Engineer: The target is a Bacteroidota response regulator transcription factor, possibly just one domain of it: MINCIVIDDEPHNIELLTLHIEQIPYLNLVGTAADPIAALQLLNNTEVNLLFLDIQMPGITGLEFLKMLNERYKVILTTAYREYALEGFDLNVVDYLLKPIFFPRFLLAVERAQQQLSIDAKQEEEFIFVKTEYKGKLVKIKLNEIVYIEAKAKYVCFYTADDKSIMVQLNISALNNILLPDRFMRIHKSFIIATPFIVMINGNMVQLEHYKNAVPIGQTYRDSFMSRMTKKVLNNMVKDPLNSAISKD

The starting design is a 71-residue minibinder: MRFEELLDKNIFTPLEFKYAIKLYRKGGFKDEEDFEEYFVEQLRPDLEAAGITEEEFREGIREGMEILKRQ

Predicted starting complex, target first:
Amino acid sequence: MINCIVIDDEPHNIELLTLHIEQIPYLNLVGTAADPIAALQLLNNTEVNLLFLDIQMPGITGLEFLKMLNERYKVILTTAYREYALEGFDLNVVDYLLKPIFFPRFLLAVERAQQQLSIDAKQEEEFIFVKTEYKGKLVKIKLNEIVYIEAKAKYVCFYTADDKSIMVQLNISALNNILLPDRFMRIHKSFIIATPFIVMINGNMVQLEHYKNAVPIGQTYRDSFMSRMTKKVLNNMVKDPLNSAISKD
Amino acid sequence: MRFEELLDKNIFTPLEFKYAIKLYRKGGFKDEEDFEEYFVEQLRPDLEAAGITEEEFREGIREGMEILKRQ
Repeated sequence: MINCIVIDDEPHNIELLTLHIEQIPYLNLVGTAADPIAALQLLNNTEVNLLFLDIQMPGITGLEFLKMLNERYKVILTTAYREYALEGFDLNVVDYLLKPIFFPRFLLAVERAQQQLSIDAKQEEEFIFVKTEYKGKLVKIKLNEIVYIEAKAKYVCFYTADDKSIMVQLNISALNNILLPDRFMRIHKSFIIATPFIVMINGNMVQLEHYKNAVPIGQTYRDSFMSRMTKKVLNNMVKDPLNSAISKD
Repeated sequence: MRFEELLDKNIFTPLEFKYAIKLYRKGGFKDEEDFEEYFVEQLRPDLEAAGITEEEFREGIREGMEILKRQ
């Protein structure tokens, strides 16, 4: 799932992009904004990986806004003007789209964003560095050693397979942009777990390797979590070949 | 090809065309040929898959522009 937002002051352009986004199963539109201030508030309060950013907004231009953003966001610029032969390389953007944006060109741009987000995740697959509070000290955390992550006020705590914990001043929502979505899953407002370490799912609780305390599944996360886990369940093993042949479409 | 046929074949949506016309009226294209070329460039893979020639497509686009040029 790629969480995206649309930043555009034209309601009709927001409508068109929303319809395009809805056709792509791995995109999740988490908000829209008509101006840079609303966009910043949305980015601070919501998990976002991908921005569709209009160059021409009242006040601060989309290019000026882009310069204010950190590099963790992938950006697709949109514009109504063909003479904006953008130096996208200098602006670290995935693609740029001329309005009106047709679905085939939109899909190509999104596929490029997906590929770049996958490459960034793979480059982080082995490890990340986190800043601790001590004098800019960086601590290396191998992603395959993380069992779960707990939000504690302004901090997150990484619990590793060697029974260590590392506290970092981060918002738990920011970690969804960094962590591999096929390995890590947010199951509660305060918890992200690594699915390879699941031992048992019992009611609304998940037991993990290396840690005795089970982690709760939040009500709003339960349907998404169980949908993903059901794909790994062997249902009616004695009848699976017959049921698979009958109900498989 | 008729404009209505292009819509029926889902080559583009009415919303996409409506916004393209809105941009044309605001001066977002140099002329009608530029508008037509933009559609061809953006939708070429779909035209090839549907067996629609560029000439057939441009005819439908021009018809749609005439339909929506009302003031």

Where do they meet?

Analyst: All structures and binding effects here are computed predictions, not measurements. The site centers on the target's Pro100 and Phe102 loop. Binder residues Phe12, Glu16, Tyr38, Phe39, Gln42 and Leu43 surround that phenylalanine. The binder's second helix also lies against target His12, Glu15 and Leu16, while salt bridges reach target Glu10 and Arg82.

Engineer: With that design as the baseline, estimate whether mutating binder Ile52 to Phe improves, impairs or maintains binding.

Analyst: It likely maintains it. Neither side chain makes lasting contact with the target from this loop. The baseline keeps Ile52.

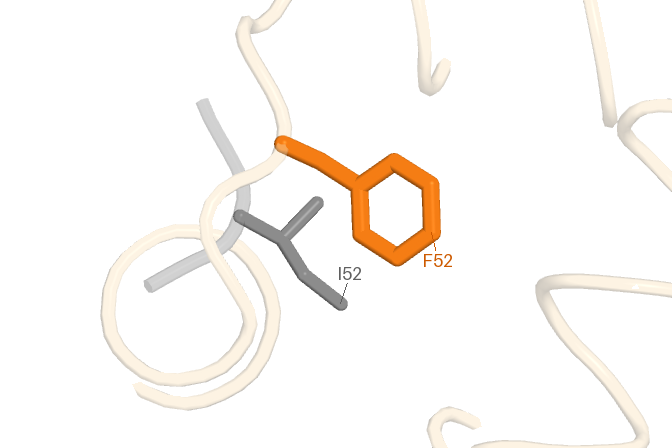
Binder Ile52 to Phe, with the old side chain gray and the new orange; target residues, elsewhere blue, are too distant to appear. In every panel, a dashed line is a polar contact in that particular model; a bond that most other predictions lack is treated as absent in the text.

Engineer: Where does Asp46 to Ile stand relative to the baseline?

Analyst: Level with it in predicted binding. In the binder's third helix, Asp46 only grazes target Pro104. Isoleucine rests against that ring, but without evident benefit, so Asp46 stays.

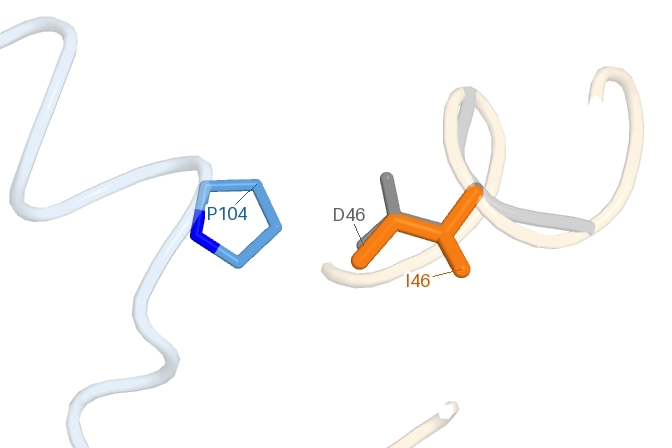
Binder Asp46 to Ile, superimposed beside target Pro104.

Engineer: Is Leu23 to Asp likely to make the binder stickier?

Analyst: No, likely less sticky. Leu23, in the second helix, lies against target Lys99 and Pro100, and the variant has no reliable placement. Despite the nearby lysine, a short carboxylate probably cannot replace that nonpolar contact.

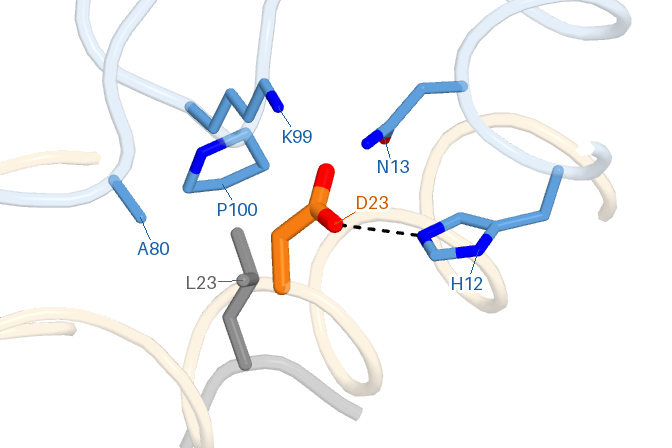
Binder Leu23 to Asp near target Ala80, Lys99 and Pro100.

Engineer: Suppose Leu15 to Met, Phe39 to Tyr and Asp46 to Glu are present together. Is this a poorer binder?

Analyst: Yes, predicted to be poorer. In the baseline, Leu15 touches target Glu15 and Leu16, Phe39 meets target Phe102, and Asp46 skims target Pro104. The variant's contacts are uncertain. A hydroxyl at position 39 may suit the nonpolar cluster badly, but this trial isolates no mutation.

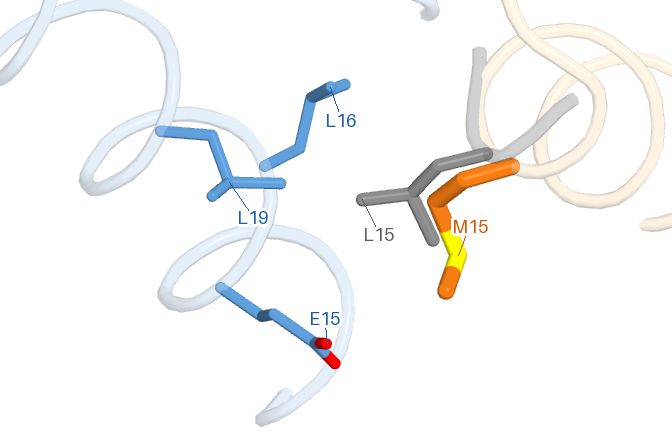
Binder Leu15 to Met near target Glu15, Leu16 and Leu19.

Engineer: After Ala20 to Thr, Gly28 to Asp and Gln42 to Asn, does binding go down?

Analyst: Yes, predicted binding goes down. Ala20 sits against target Pro100, Gly28 brushes target Ala80, and Gln42 leans on target Phe102. No dependable arrangement emerges afterward. Threonine might crowd the proline or asparagine fall short, though the effects cannot be separated.

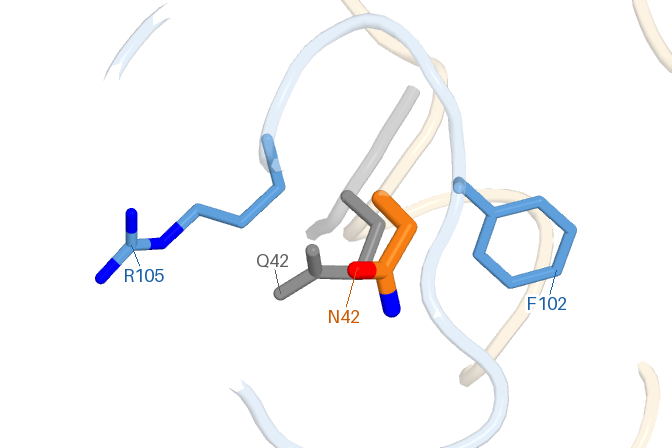
Binder Gln42 to Asn near target Phe102 and Arg105.

Engineer: Good or bad for binding: Gln42 to Tyr with Leu43 to Val?

Analyst: Bad, by prediction. Both original third-helix residues touch target Phe102, and Leu43 also reaches target Pro104. The variant cannot be placed with confidence. Valine may be too short, or tyrosine too bulky.

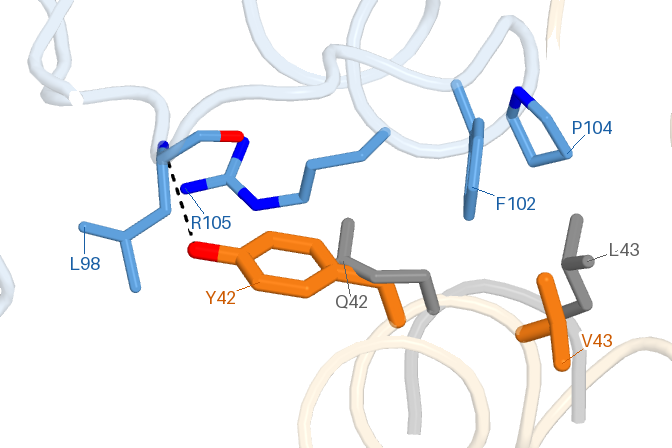
Binder Gln42 to Tyr and Leu43 to Val near target Phe102 and Pro104.

Engineer: Estimate whether Asp46 to Glu alone improves, impairs or maintains binding.

Analyst: It likely improves it, and Glu46 joins the baseline. An extra methylene turns a glancing touch on target Pro104 into packing. Isoleucine packs there without gain, so reach combined with a charged tip may matter. The earlier setback involving Glu46 now points toward Met15, Tyr39 or the combination.

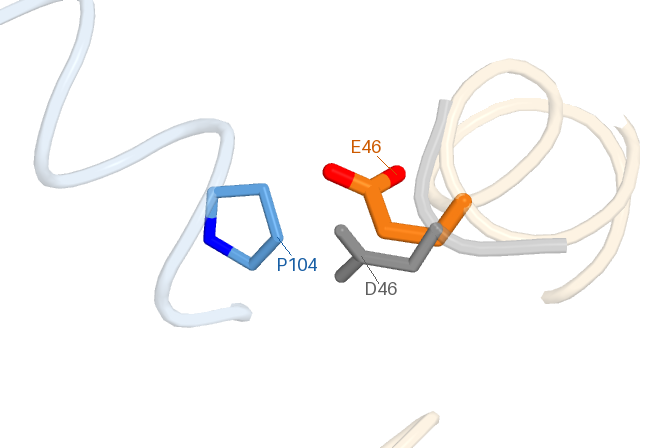
Binder Asp46 to Glu beside target Pro104.

Engineer: Where does a variant with Lys22 to Arg, Tyr38 to Arg and Gln42 to Leu stand?

Analyst: Behind the baseline in modelled binding. Positions 22 and 42 keep their respective target partners, His12 and Phe102. Arg38 finds different backbone hydrogen bonds, loses tyrosine's packing against target Lys99, Pro100 and Phe102, and brings positive charge near target Arg82. Binder Leu15 also loses its contacts. These costs plausibly outweigh gains elsewhere, including binder Glu41's salt bridge to target Arg82.

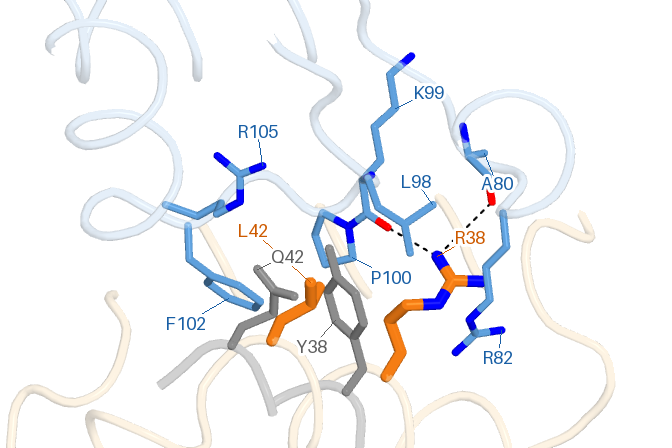
Binder Tyr38 to Arg and Gln42 to Leu near target Arg82, Leu98 and Phe102.

Engineer: Are Glu16 to Trp and Ala20 to Lys likely to make it stickier?

Analyst: No, likely far less sticky. Binder Glu16 hydrogen-bonds to the target's Phe103 backbone and fits among its Leu16, His20 and Phe102, while binder Ala20 abuts target Pro100. The new contacts are unresolved, but tryptophan lacks the carboxylate, and both replacements may be too large.

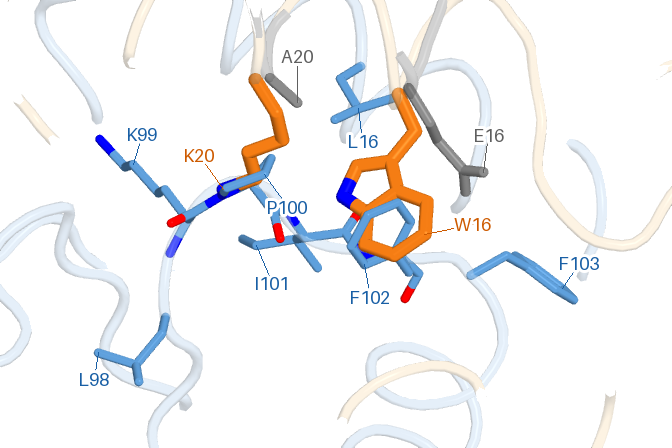
Binder Glu16 to Trp and Ala20 to Lys, overlaid on the baseline near target Pro100, Phe102 and Phe103.

Engineer: Suppose Phe12 to Trp is present. Does that make a poorer binder?

Analyst: Yes, a far poorer one is predicted. Phe12 reaches from a binder loop to target Phe102, and the variant finds no convincing fit. The larger indole probably crowds this cluster.

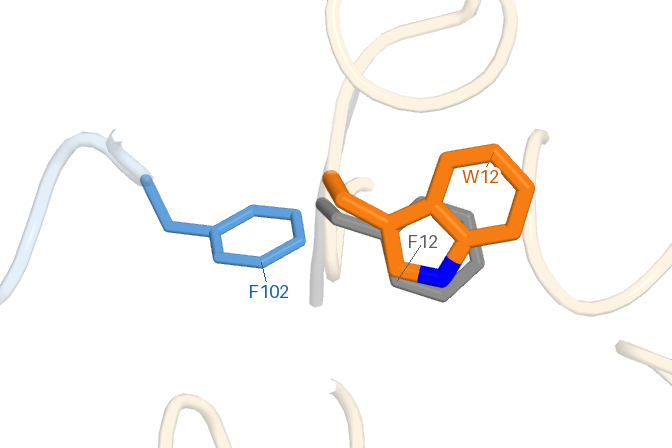
Binder Phe12 to Trp beside target Phe102.

Engineer: Does binding drop after Glu16 to Asp, Phe39 to Trp and Leu43 to Met?

Analyst: Yes, computed binding drops sharply. All three original residues touch target Phe102, and the variant's placement is uncertain. Aspartate may not reach the target's Phe103 backbone, and tryptophan may crowd its neighbors, but neither effect is isolated.

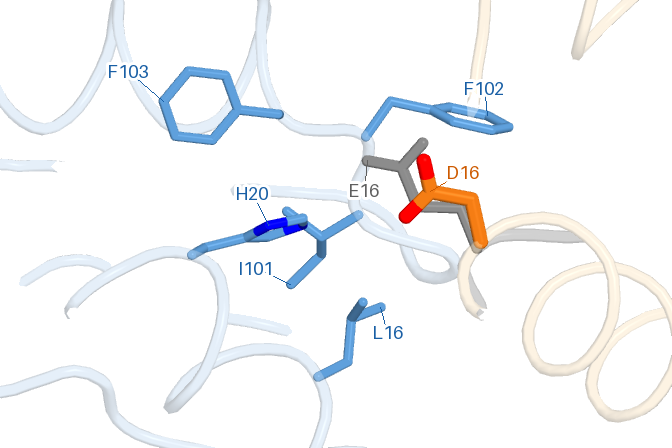
Binder Glu16 to Asp, overlaid on the baseline near target His20, Phe102 and Phe103.

Engineer: Good or bad: Leu15 to Phe, Leu23 to Tyr and Leu43 to Phe?

Analyst: Neither, by prediction, so the baseline stands. The rings preserve the leucines' contacts, and Tyr23 adds target Ala80. Elsewhere, binder Tyr19 and Ala20 gain contacts while Phe12 and Lys22 lose some. Together, these positions seem to tolerate aromatics.

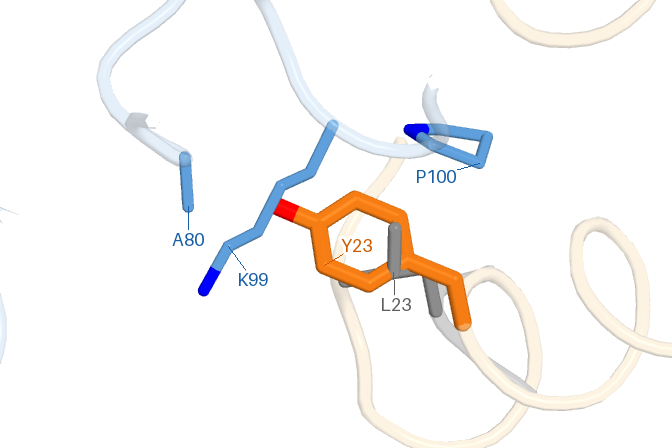
Binder Leu23 to Tyr near target Ala80, Lys99 and Pro100.

Engineer: Estimate whether Leu43 to Lys improves, impairs or maintains binding.

Analyst: It likely impairs it severely. Leucine covers target Phe102 and Pro104, whereas lysine yields no trustworthy complex. Burying a charge against those nonpolar rings is probably costly.

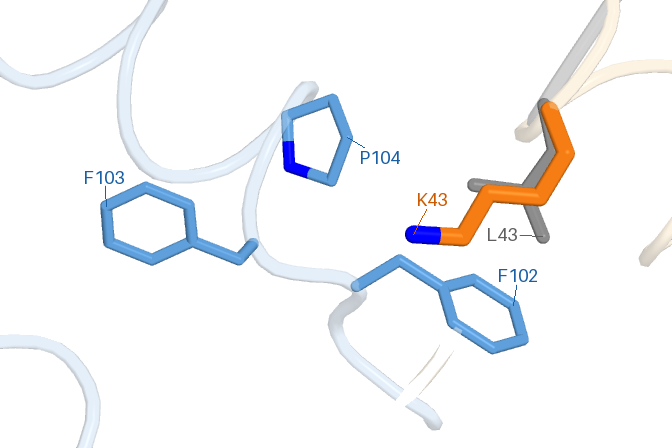
Binder Leu43 to Lys, overlaid on the baseline near target Phe102 and Pro104.

Engineer: Where do Glu16 to Lys, Asp34 to Gly and Leu43 to Met leave the design?

Analyst: Far behind the baseline in predicted binding. The mutations remove the carboxylates that engage the target's Phe103 backbone and Arg82, and alter a side chain covering its Phe102. Glycine may also loosen the third helix. With no reliable new structure, the blame cannot be divided.

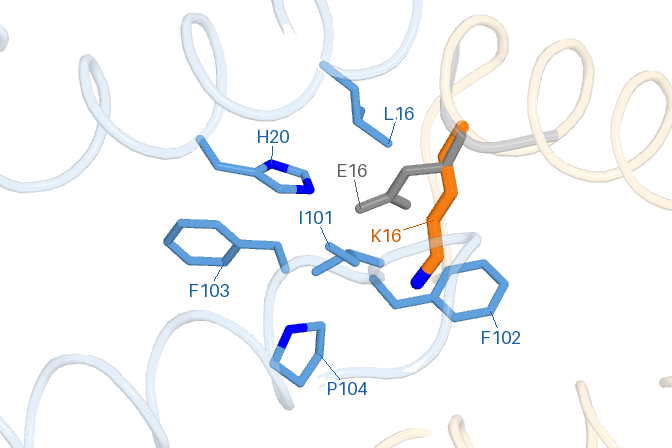
Binder Glu16 to Lys, overlaid on the baseline near target His20, Phe102 and Phe103.

Engineer: Is Lys22 to Val likely to make the binder stickier?

Analyst: Yes, likely stickier, and Val22 is carried forward. In the baseline, Lys22 both touches and hydrogen-bonds to target His12. Valine keeps only the packing. A compact nonpolar group may meet that ring at less cost than a flexible, charged one, though the contacts alone don't explain the gain.

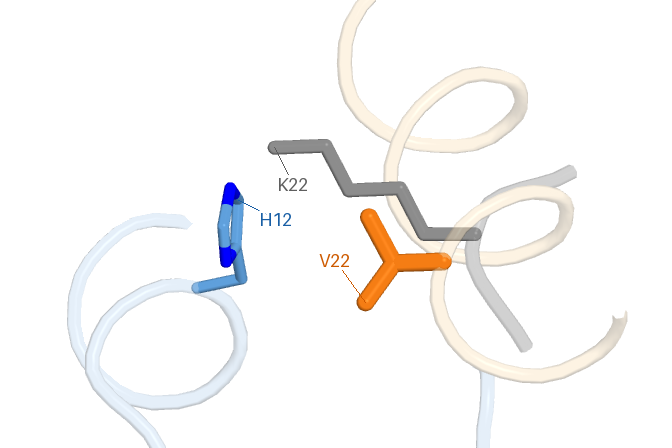
Binder Lys22 to Val beside target His12.

Engineer: Suppose Thr13 to Asn, Pro14 to Leu and Tyr38 to Phe are added. Is the binder poorer?

Analyst: No, it is predicted to be better, and all three enter the baseline. Phe38 gives up hydrogen bonds to the target's Leu98 and Pro100 backbone but still packs against both residues and Phe102, trading target Lys99 for Arg82. The hydroxyl thus seems dispensable. Asn13 newly brushes target Leu16, Leu19 and His20, while position 14 has no persistent contact either way. No single mutation can take the credit.

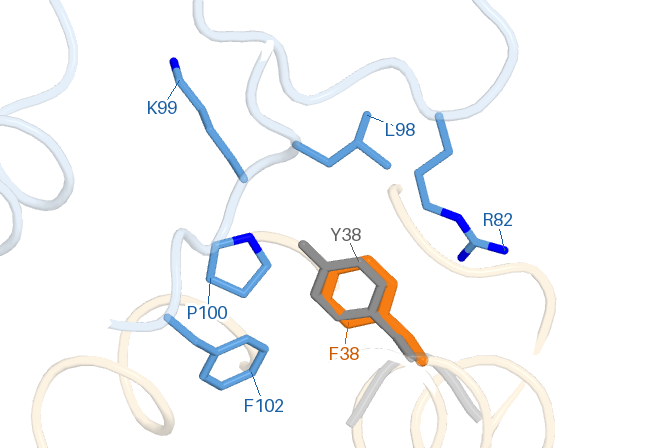
Binder Tyr38 to Phe near target Arg82, Leu98, Pro100 and Phe102.

Engineer: After Gly28 to Val and Phe29 to Tyr, does binding go down?

Analyst: No, predicted binding goes up, and both loop mutations are kept. Gly28 only grazes target Arg82, whereas valine settles against target Ala80. Phe29 rests on target Arg82, while tyrosine merely skims it and the target's Lys99 and Pro100. The new nonpolar contact may help, but neither mutation appears alone.

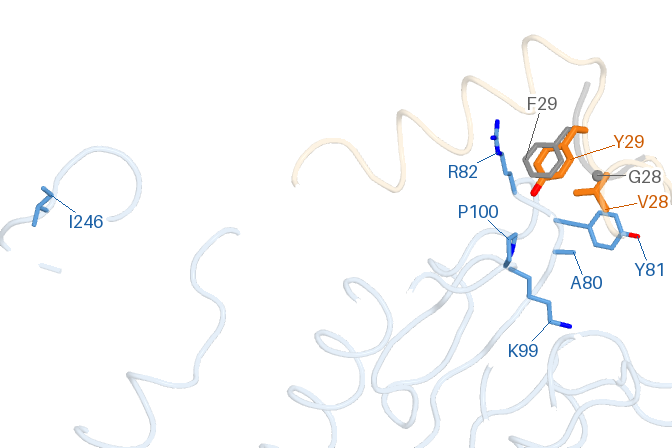
Binder Gly28 to Val and Phe29 to Tyr near target Ala80, Arg82, Lys99 and Pro100.

Engineer: Which design is best overall?

Analyst: The one carrying Asn13, Leu14, Val22, Val28, Tyr29, Phe38 and Glu46. Its interface is confidently modelled, and it is predicted to bind far better than the start: MRFEELLDKNIFNLLEFKYAIVLYRKGVYKDEEDFEEFFVEQLRPELEAAGITEEEFREGIREGMEILKRQ

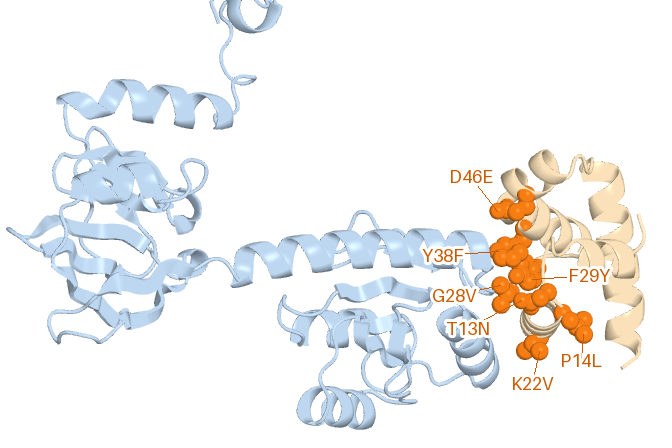
The final complex, with the target pale blue, the binder pale orange and side chains that differ from the start as orange spheres.

Engineer: What does this target want from a binder?

Analyst: The predictions favor a snug, mostly nonpolar enclosure of target Pro100 and Phe102. The binder supplies phenylalanines at 12, 38 and 39, a small Ala20, Gln42 and a sizable hydrophobic residue at 43, with Glu16 reaching the target's Phe103 backbone. Binder positions 15 and 23 accept leucine or, apparently, aromatics.

Around that core, they favor binder Val22 against target His12, Glu46 against target Pro104, and the Val28 and Tyr29 pair, with binder Lys26 and Asp34 bridging to target Glu10 and Arg82. They disfavor Asp23, Lys43 and Trp12 in the binder. Replacing Glu16, enlarging Ala20 or Phe39, and putting arginine at 38 also look risky, although that evidence comes only from combined mutations.